# Side-chain chemistry at the interface of a minibinder and a ThuA-like protein

A methionine at the end of a strand marks the binding site on the target, a ThuA-like domain-containing protein from Actinomycetes. Around it lie helical leucines, several arginines and an aspartate-rich loop. The starting binder, 64 residues long, faces this surface with its first and third helices. All structures and binding outcomes here are computational predictions, and none comes from an assay.

Target sequence: MTHNKNALVVVNGDDIHHDLLTASLVYQQLGIEAGLVTRRGMGMNRFVDARPETADADTYLLYTSGGLFPTAQQQALSDAVRAGKGLVGIHGANILGWEGDGLDPADRPMFELLGNGYLSHGPGHHEGRHTIEIVGEHPITEGIADFELFDEYYEFELADDDVQVLARRHRADGVEIPVMYAREAGAGRVVYLALGHDLRSWGEPPVRELVRRALLWTAGAL

Starting binder: MLDFDDEDDQLFLKLAVHQLRRYYPGVSKEEARERIKRLLKKDGYTKDTIIEAFLEFYKEYLKR

Folding the sequences together gives this model.
Amino acid sequence: MTHNKNALVVVNGDDIHHDLLTASLVYQQLGIEAGLVTRRGMGMNRFVDARPETADADTYLLYTSGGLFPTAQQQALSDAVRAGKGLVGIHGANILGWEGDGLDPADRPMFELLGNGYLSHGPGHHEGRHTIEIVGEHPITEGIADFELFDEYYEFELADDDVQVLARRHRADGVEIPVMYAREAGAGRVVYLALGHDLRSWGEPPVRELVRRALLWTAGAL
Amino acid sequence: MLDFDDEDDQLFLKLAVHQLRRYYPGVSKEEARERIKRLLKKDGYTKDTIIEAFLEFYKEYLKR
Repeated sequence: MTHNKNALVVVNGDDIHHDLLTASLVYQQLGIEAGLVTRRGMGMNRFVDARPETADADTYLLYTSGGLFPTAQQQALSDAVRAGKGLVGIHGANILGWEGDGLDPADRPMFELLGNGYLSHGPGHHEGRHTIEIVGEHPITEGIADFELFDEYYEFELADDDVQVLARRHRADGVEIPVMYAREAGAGRVVYLALGHDLRSWGEPPVRELVRRALLWTAGAL
Repeated sequence: MLDFDDEDDQLFLKLAVHQLRRYYPGVSKEEARERIKRLLKKDGYTKDTIIEAFLEFYKEYLKR
């Protein structure tokens, strides 16, 4: 079904750990499968120097890992989302002032907008098998069963406790770690999903469905 | 077509060089850059078709 809504998948980064161009195609296809007119963009200057596809988008999906993203560009994205556009942040989109130095003040607009910032891979090995529990009730997760997958372990700092956790994983020591949440920022709907390092995660049917529904929900079509 | 003075196209080229060298680690940065530039001059090649090719290479890479 076509929803007459637009999505823009944006990639940005400067690390060698993520295949950002490949991810852009994967996430574009998920938007198309959801019935959204879905385009791809590169770089974050588009939020201050908007182009038609950036301005026309009803929701943005960020697949990013570091890279150039100055405060003014972060603020422009924040303004757009708080005015009603949606945002889906995937995996490395929360990498803000990493390296253990704490949050860089220059990255505060993105930290507050997305609702979290990356901390670490947690204890032990940086990747492995996840047991994912779907929690609560939300249109994004309706009818989706718990599942397992292989991915990087992410632990992150929540900016506030105003999120609705949609999915969590269980560490071997019993600690529960969020992997997906929804929140609102002004008039905008925001989703963060920690899963998505590479094709081992992107190819999992429940992950694909969660992303399609996150795009719909943040675009106001779910 | 790339505009090499455009920041977004510079980012594309940087990322494309990285991904090419991940799949073909014996290729130098300079050689990878020139291969990407040459591909974009050929009929039927765009940024999108290069990204599509990278998806196929990535699938093969993961089978190793």

Each trial mutates the best binder so far, called the parent sequence, and is compared with it.

## 1. L11->F, Y23->R and D48->K

In the binder, L11 rests against target N12 and M42, Y23 hydrogen-bonds to target D19, and D48 forms a salt bridge with target R40. Set against the parent sequence, the variant is predicted to bind far less well and is discarded. It has no reliable pose. Lysine facing R40 could be repulsive, but the mutations cannot be judged separately.

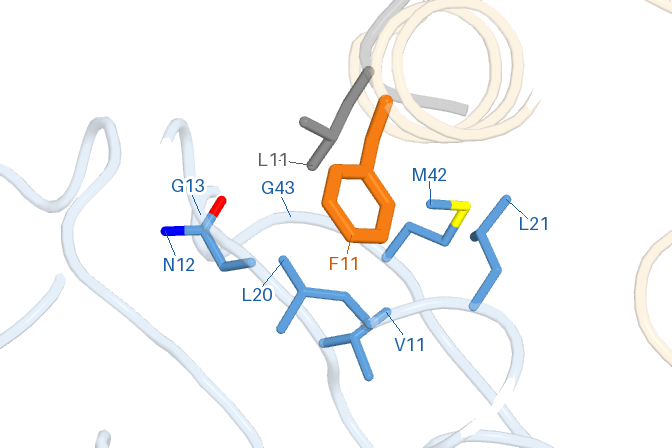
L11->F near target N12 and M42, with the variant laid onto the earlier pose, the old side chain gray, the new orange and target residues blue. These views use one predicted model apiece and draw its polar contacts as dashes; some don't hold up in repeat predictions, and the text doesn't count them.

## 2. L11->D

The same leucine, beside target N12 and M42, now changes alone. Introducing aspartate is expected to lower binding sharply, and the parent sequence stays. Again no convincing complex emerges, probably because a short, charged side chain is a poor partner for methionine.

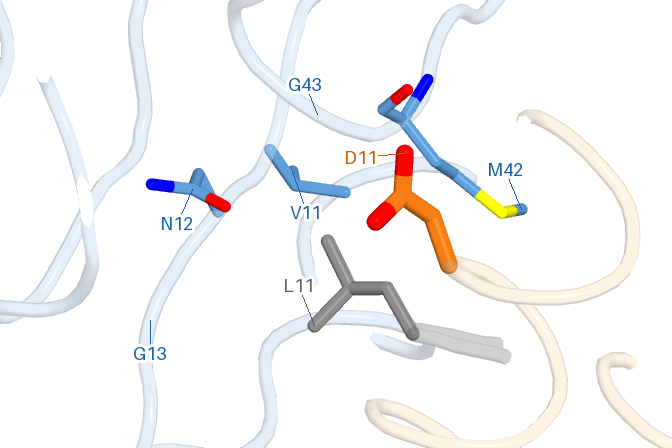
L11->D beside target N12, G13 and M42.

## 3. Y58->R

Binder Y58, in the third helix, lies against target D198 and L199. After the mutation, predicted affinity is lower, so tyrosine remains. Arginine makes a salt bridge with target D19 but gives up both original contacts, and several first-helix contacts shift. The new charge pair apparently does not replace the ring's packing.

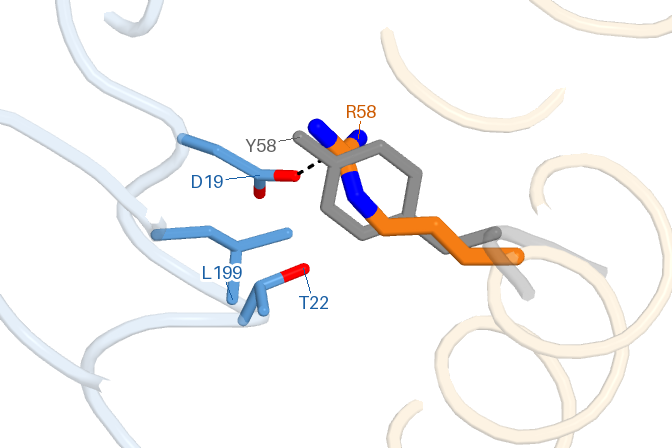
Y58->R with target D19, T22 and L199, the old binder laid onto the new pose.

## 4. L15->M, H18->N and F54->L

Binder L15 contacts target L20 and L21, H18 meets target I16, and F54 leans on target L21. Together the mutations likely make a tighter binder, which becomes the parent sequence.

M15 keeps the leucine contacts and also reaches target V11, N12 and M42. N18 adds hydrogen bonds to target D14 and the D15 backbone, while L54 only grazes the surface. A flexible hydrophobic chain and a small amide plausibly suit their surroundings, although neither is tested alone.

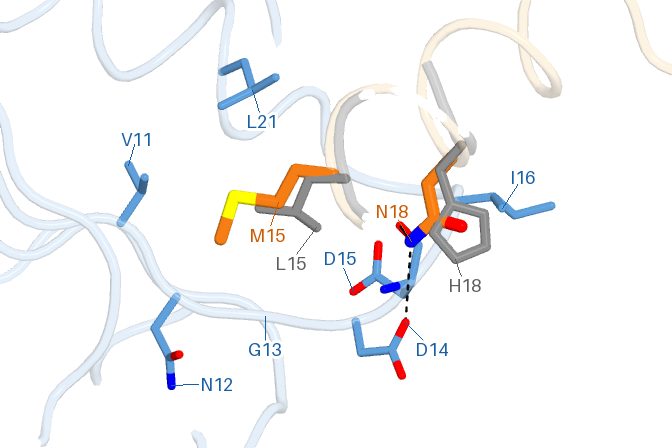
L15->M and H18->N among target V11, N12, D14, D15, I16 and L21.

## 5. D8->G, K14->E and N18->I

Binder D8 and K14 form salt bridges with target R51 and D14 respectively, and N18 hydrogen-bonds to the D14 loop. The computed effect on binding is unfavorable, and the variant is dropped. G8 hardly reaches target M42, E14 has no lasting partner, and I18 touches the loop without hydrogen bonds. Although binder D6 picks up R51, the combined polar losses may explain the decline.

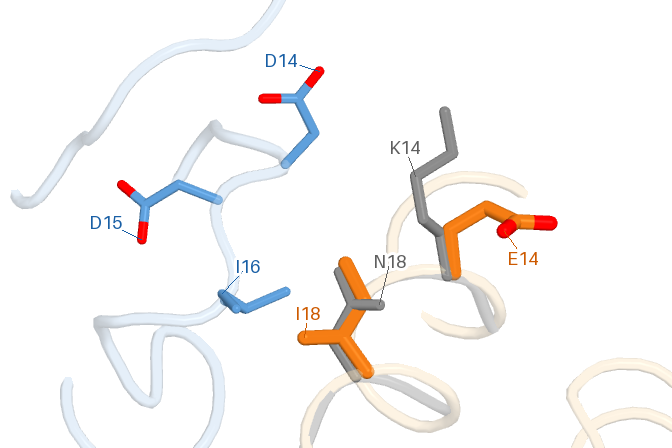
N18->I and K14->E beside target D14, D15 and I16.

## 6. L11->E, D48->Y and I51->T

Binder L11 touches target M42, D48 pairs with target R40, and I51 spans target L21 and L25. The variant's modelled binding is inferior to that of the parent sequence, which stands. E11 moves to target G43, Y48 lies against R40 and M42 without the salt bridge, and T51 retains only L25. Reduced hydrophobic packing is one possible cause.

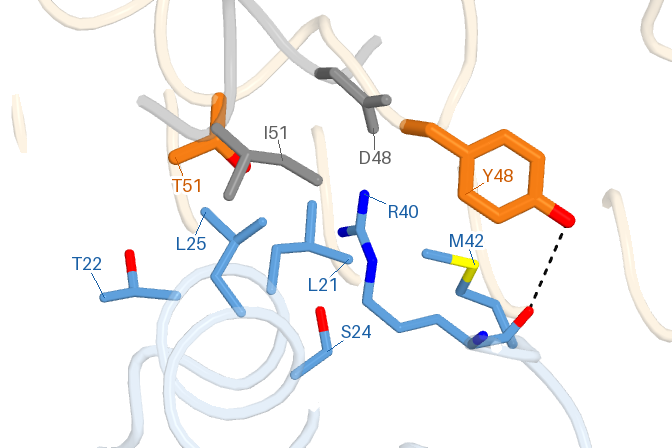
I51->T and D48->Y near target L21, L25, R40 and M42.

## 7. L55->T

Binder L55 sits against target T22 and L199. Introducing threonine is predicted to leave binding essentially intact, and leucine is kept. T55 loses L199 but hydrogen-bonds to T22, an exchange that seems roughly even.

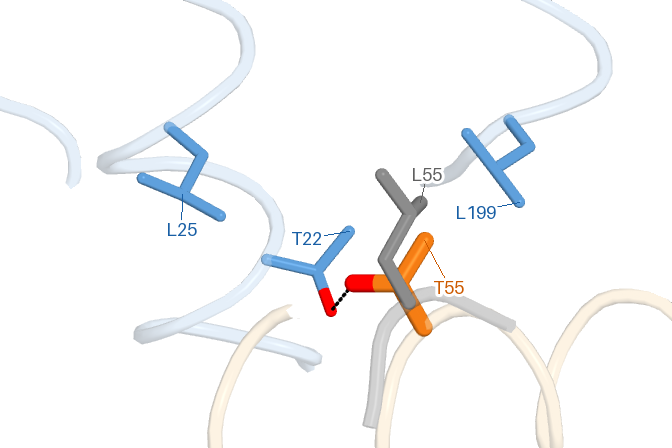
L55->T with target T22, L25 and L199.

## 8. F12->I

The ring of binder F12 contacts target L21 and M42. With isoleucine, computed affinity is lower, and the mutation is rejected. I12 has the same partners, but binder M15 loses target M42 and binder L55 loses target L199. The smaller, branched side chain may seat the helices less well.

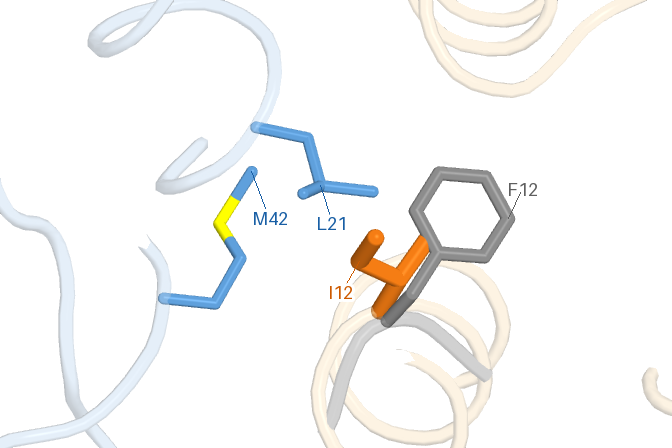
F12->I beside target L21 and M42.

## 9. K14->M

Binder K14 both lies along target D14 and forms a salt bridge with it. Methionine likely makes the binder neither tighter nor looser, and the parent sequence is unchanged. M14 preserves the contact without the charge, suggesting that this salt bridge contributes little.

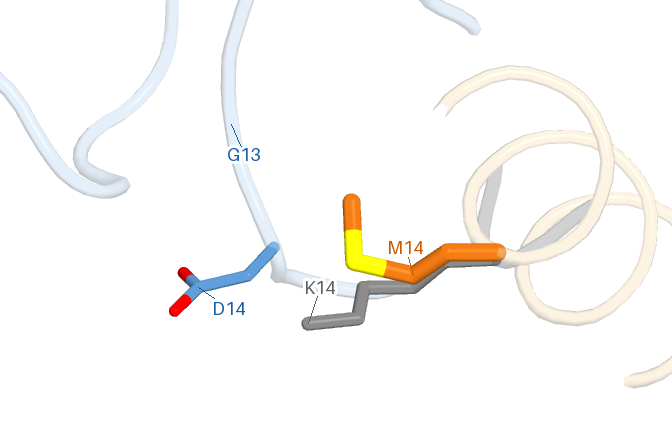
K14->M beside target G13 and D14.

## 10. Y58->H

Binder Y58 now touches target D19, D198 and L199 and hydrogen-bonds to D198. The predicted effect of histidine is favorable, and it enters the parent sequence. H58 loses that hydrogen bond but keeps all the packing partners and adds target W202, while binder L62 reaches target R200. Given the result with arginine, a compact polar ring seems to fit this mixed acidic and hydrophobic patch best.

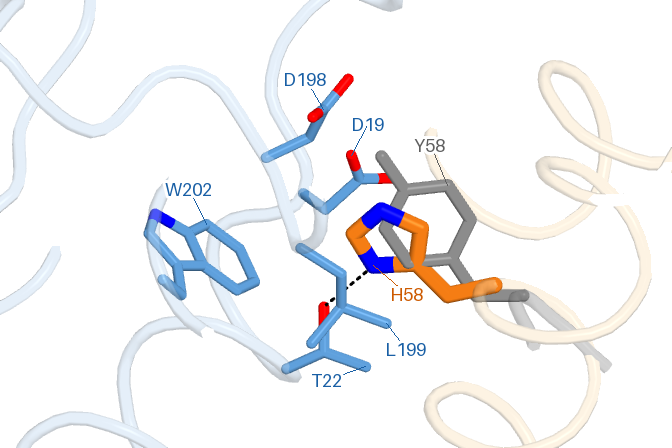
Y58->H among target D19, D198, L199 and W202.

## 11. E7->N, N18->R and L54->P

Binder E7 brushes target N45, N18 hydrogen-bonds to the backbone of target D15, and L54 lightly touches target L21 and T22. The variant is predicted to be far inferior in binding and is set aside. No dependable pose is found. Proline may disrupt the third helix, or arginine may crowd the loop, but the trial isolates neither.

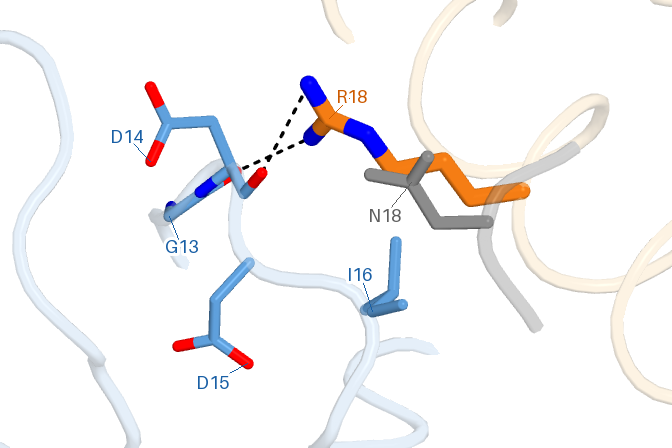
N18->R beside target D14, D15 and I16.

## 12. Y23->E

Binder Y23 rests on target D19 and hydrogen-bonds to it. Introducing glutamate is expected to lower binding greatly, so tyrosine stays. E23 places a negative charge next to D19, and binder Q19 loses its hydrogen bonds to the backbone of target L20 and T22. Repulsion probably unsettles the neighboring polar network.

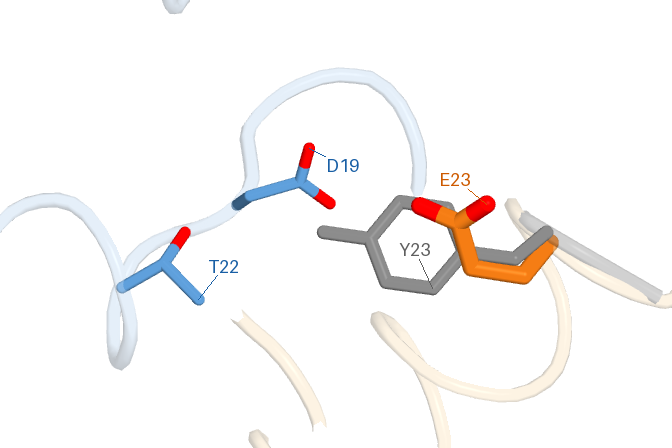
Y23->E near target D19 and T22.

## 13. D8->Y, F12->L and I51->E

Binder D8 pairs with target R51, F12 contacts target L21 and M42, and I51 covers target L21 and L25. After these mutations, predicted affinity is much lower, and none is retained. The variant lacks a credible pose. Removing an acid and a ring while placing a charge against leucines offers several possible causes.

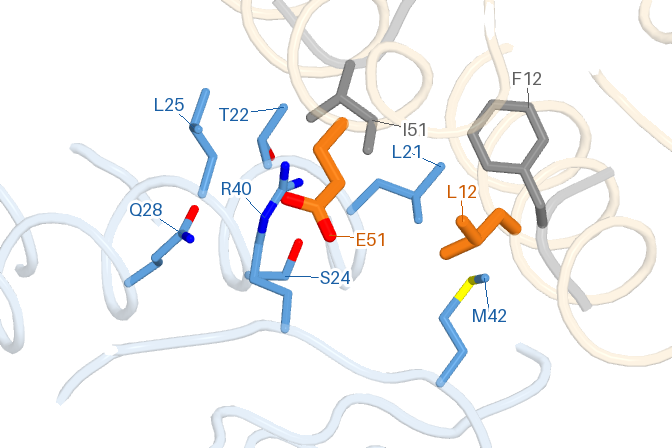
I51->E and F12->L near target L21, L25 and M42, with the variant laid onto the earlier pose.

## 14. D8->E, Q10->R and R22->K

Binder D8 bridges to target R51, and Q10 has no steady partner. Binder R22 contacts target I16 and H17 and forms salt bridges with target D19 and D198. The mutations likely yield a tighter binder, and all pass into the parent sequence.

E8 pairs with both target R46 and R51, lies against target G41 and M42, and hydrogen-bonds to the M42 backbone. K22 keeps D19 and a hydrogen bond to the H17 backbone, while R10 makes no lasting contact. Glutamate's longer reach is a plausible explanation, though it is not isolated.

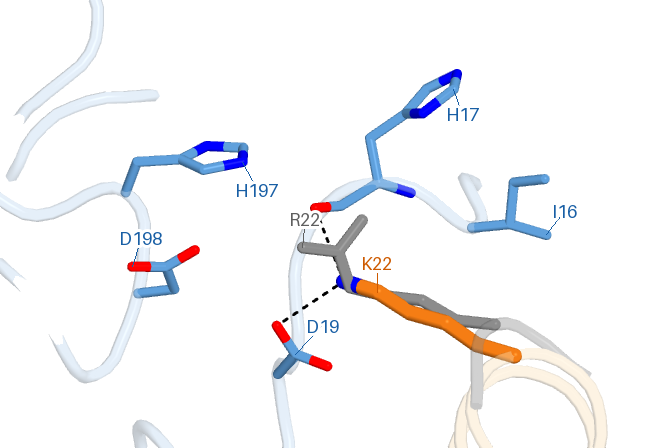
R22->K near target I16, H17, D19 and D198.

## 15. K14->R, D48->A and L55->Y

Binder K14 and D48 pair with target D14 and R40 respectively, and L55 contacts target T22, L25 and L199. The computed effect on binding is neutral, and the parent sequence stands. R14 keeps its salt bridge, A48 only skims R40, and Y55 extends to target V26. Either the added packing offsets the lost charge pair, or neither matters much.

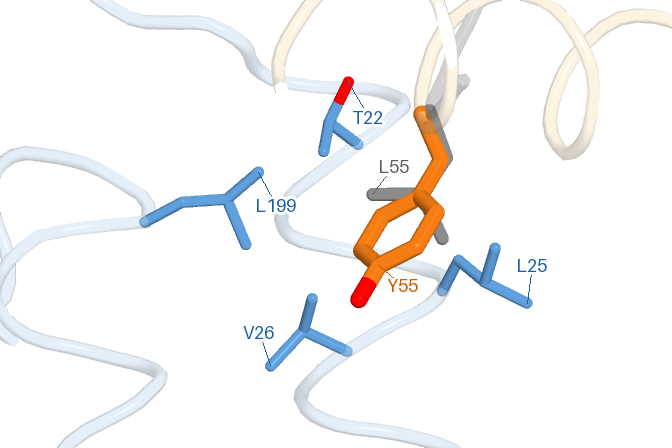
L55->Y among target T22, L25, V26 and L199.

## 16. E8->H, L11->M and L62->R

Binder E8 engages target M42, R46 and R51, L11 touches target M42, and L62 rests on target L199 and R200. The variant's predicted binding is inferior, and it is not carried forward. H8 keeps its packing but loses the salt bridges and backbone hydrogen bond, while M11 still meets M42. R62 pairs with target D198 but sits close to the like-charged R200. Poorer charge matching at either site could be responsible.

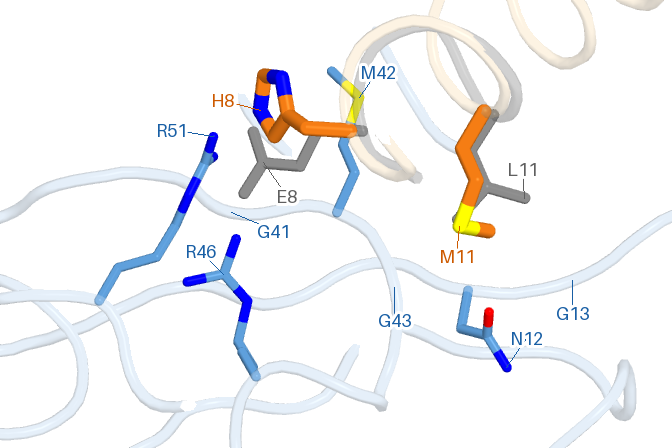
E8->H and L11->M near target G41, M42, R46 and R51.

## 17. E7->D

Binder E7 contacts target G43 and hydrogen-bonds to the backbone of target N45. Aspartate is expected to leave binding about the same, so glutamate is kept. D7 hydrogen-bonds to N45 and pairs with target R51 but leaves G43, suggesting that either acid serves here.

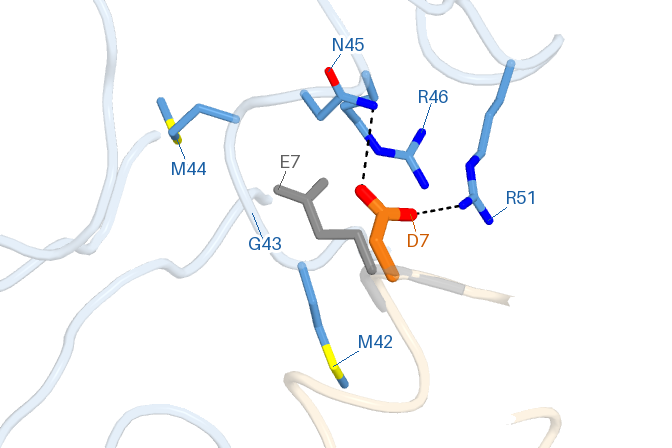
E7->D near target G43, N45 and R51.

## What the target asks of a binder

The best design combines L15->M, H18->N, F54->L, Y58->H, D8->E, Q10->R and R22->K. It is predicted to bind far better than the starting binder, with a confidently modelled interface.

Final binder: MLDFDDEEDRLFLKMAVNQLRKYYPGVSKEEARERIKRLLKKDGYTKDTIIEALLEFHKEYLKR

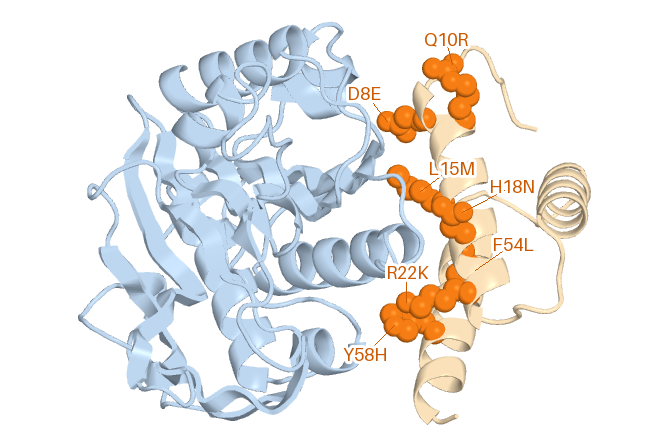
The whole final complex, with the target pale blue, the binder pale orange and side chains that differ from the start as orange spheres.

The predictions favor a hydrophobic center, with binder L11, F12, M15 and I51 covering the surface around target L21 and M42. Single mutations support leucine over aspartate at position 11 and phenylalanine over isoleucine at 12. At 58, histidine is preferred to tyrosine, and tyrosine to arginine.

Around this center, the models favor polar groups matched to the target. Binder Y23 and K22 attend target D19, while binder Q19, never mutated, hydrogen-bonds to the backbone of target L20 through T22. Glutamate at 8, facing target R46 and R51, and asparagine at 18, beside the acidic loop, are supported only by combined mutations. Positions 7, 14 and 55 tolerate some substitutions.

The clearest things to avoid, by these predictions, are aspartate at 11 and a negative charge at 23. Proline in the third helix, a charge at 51 and positive charges facing target arginines are also suspect, though none is tested alone.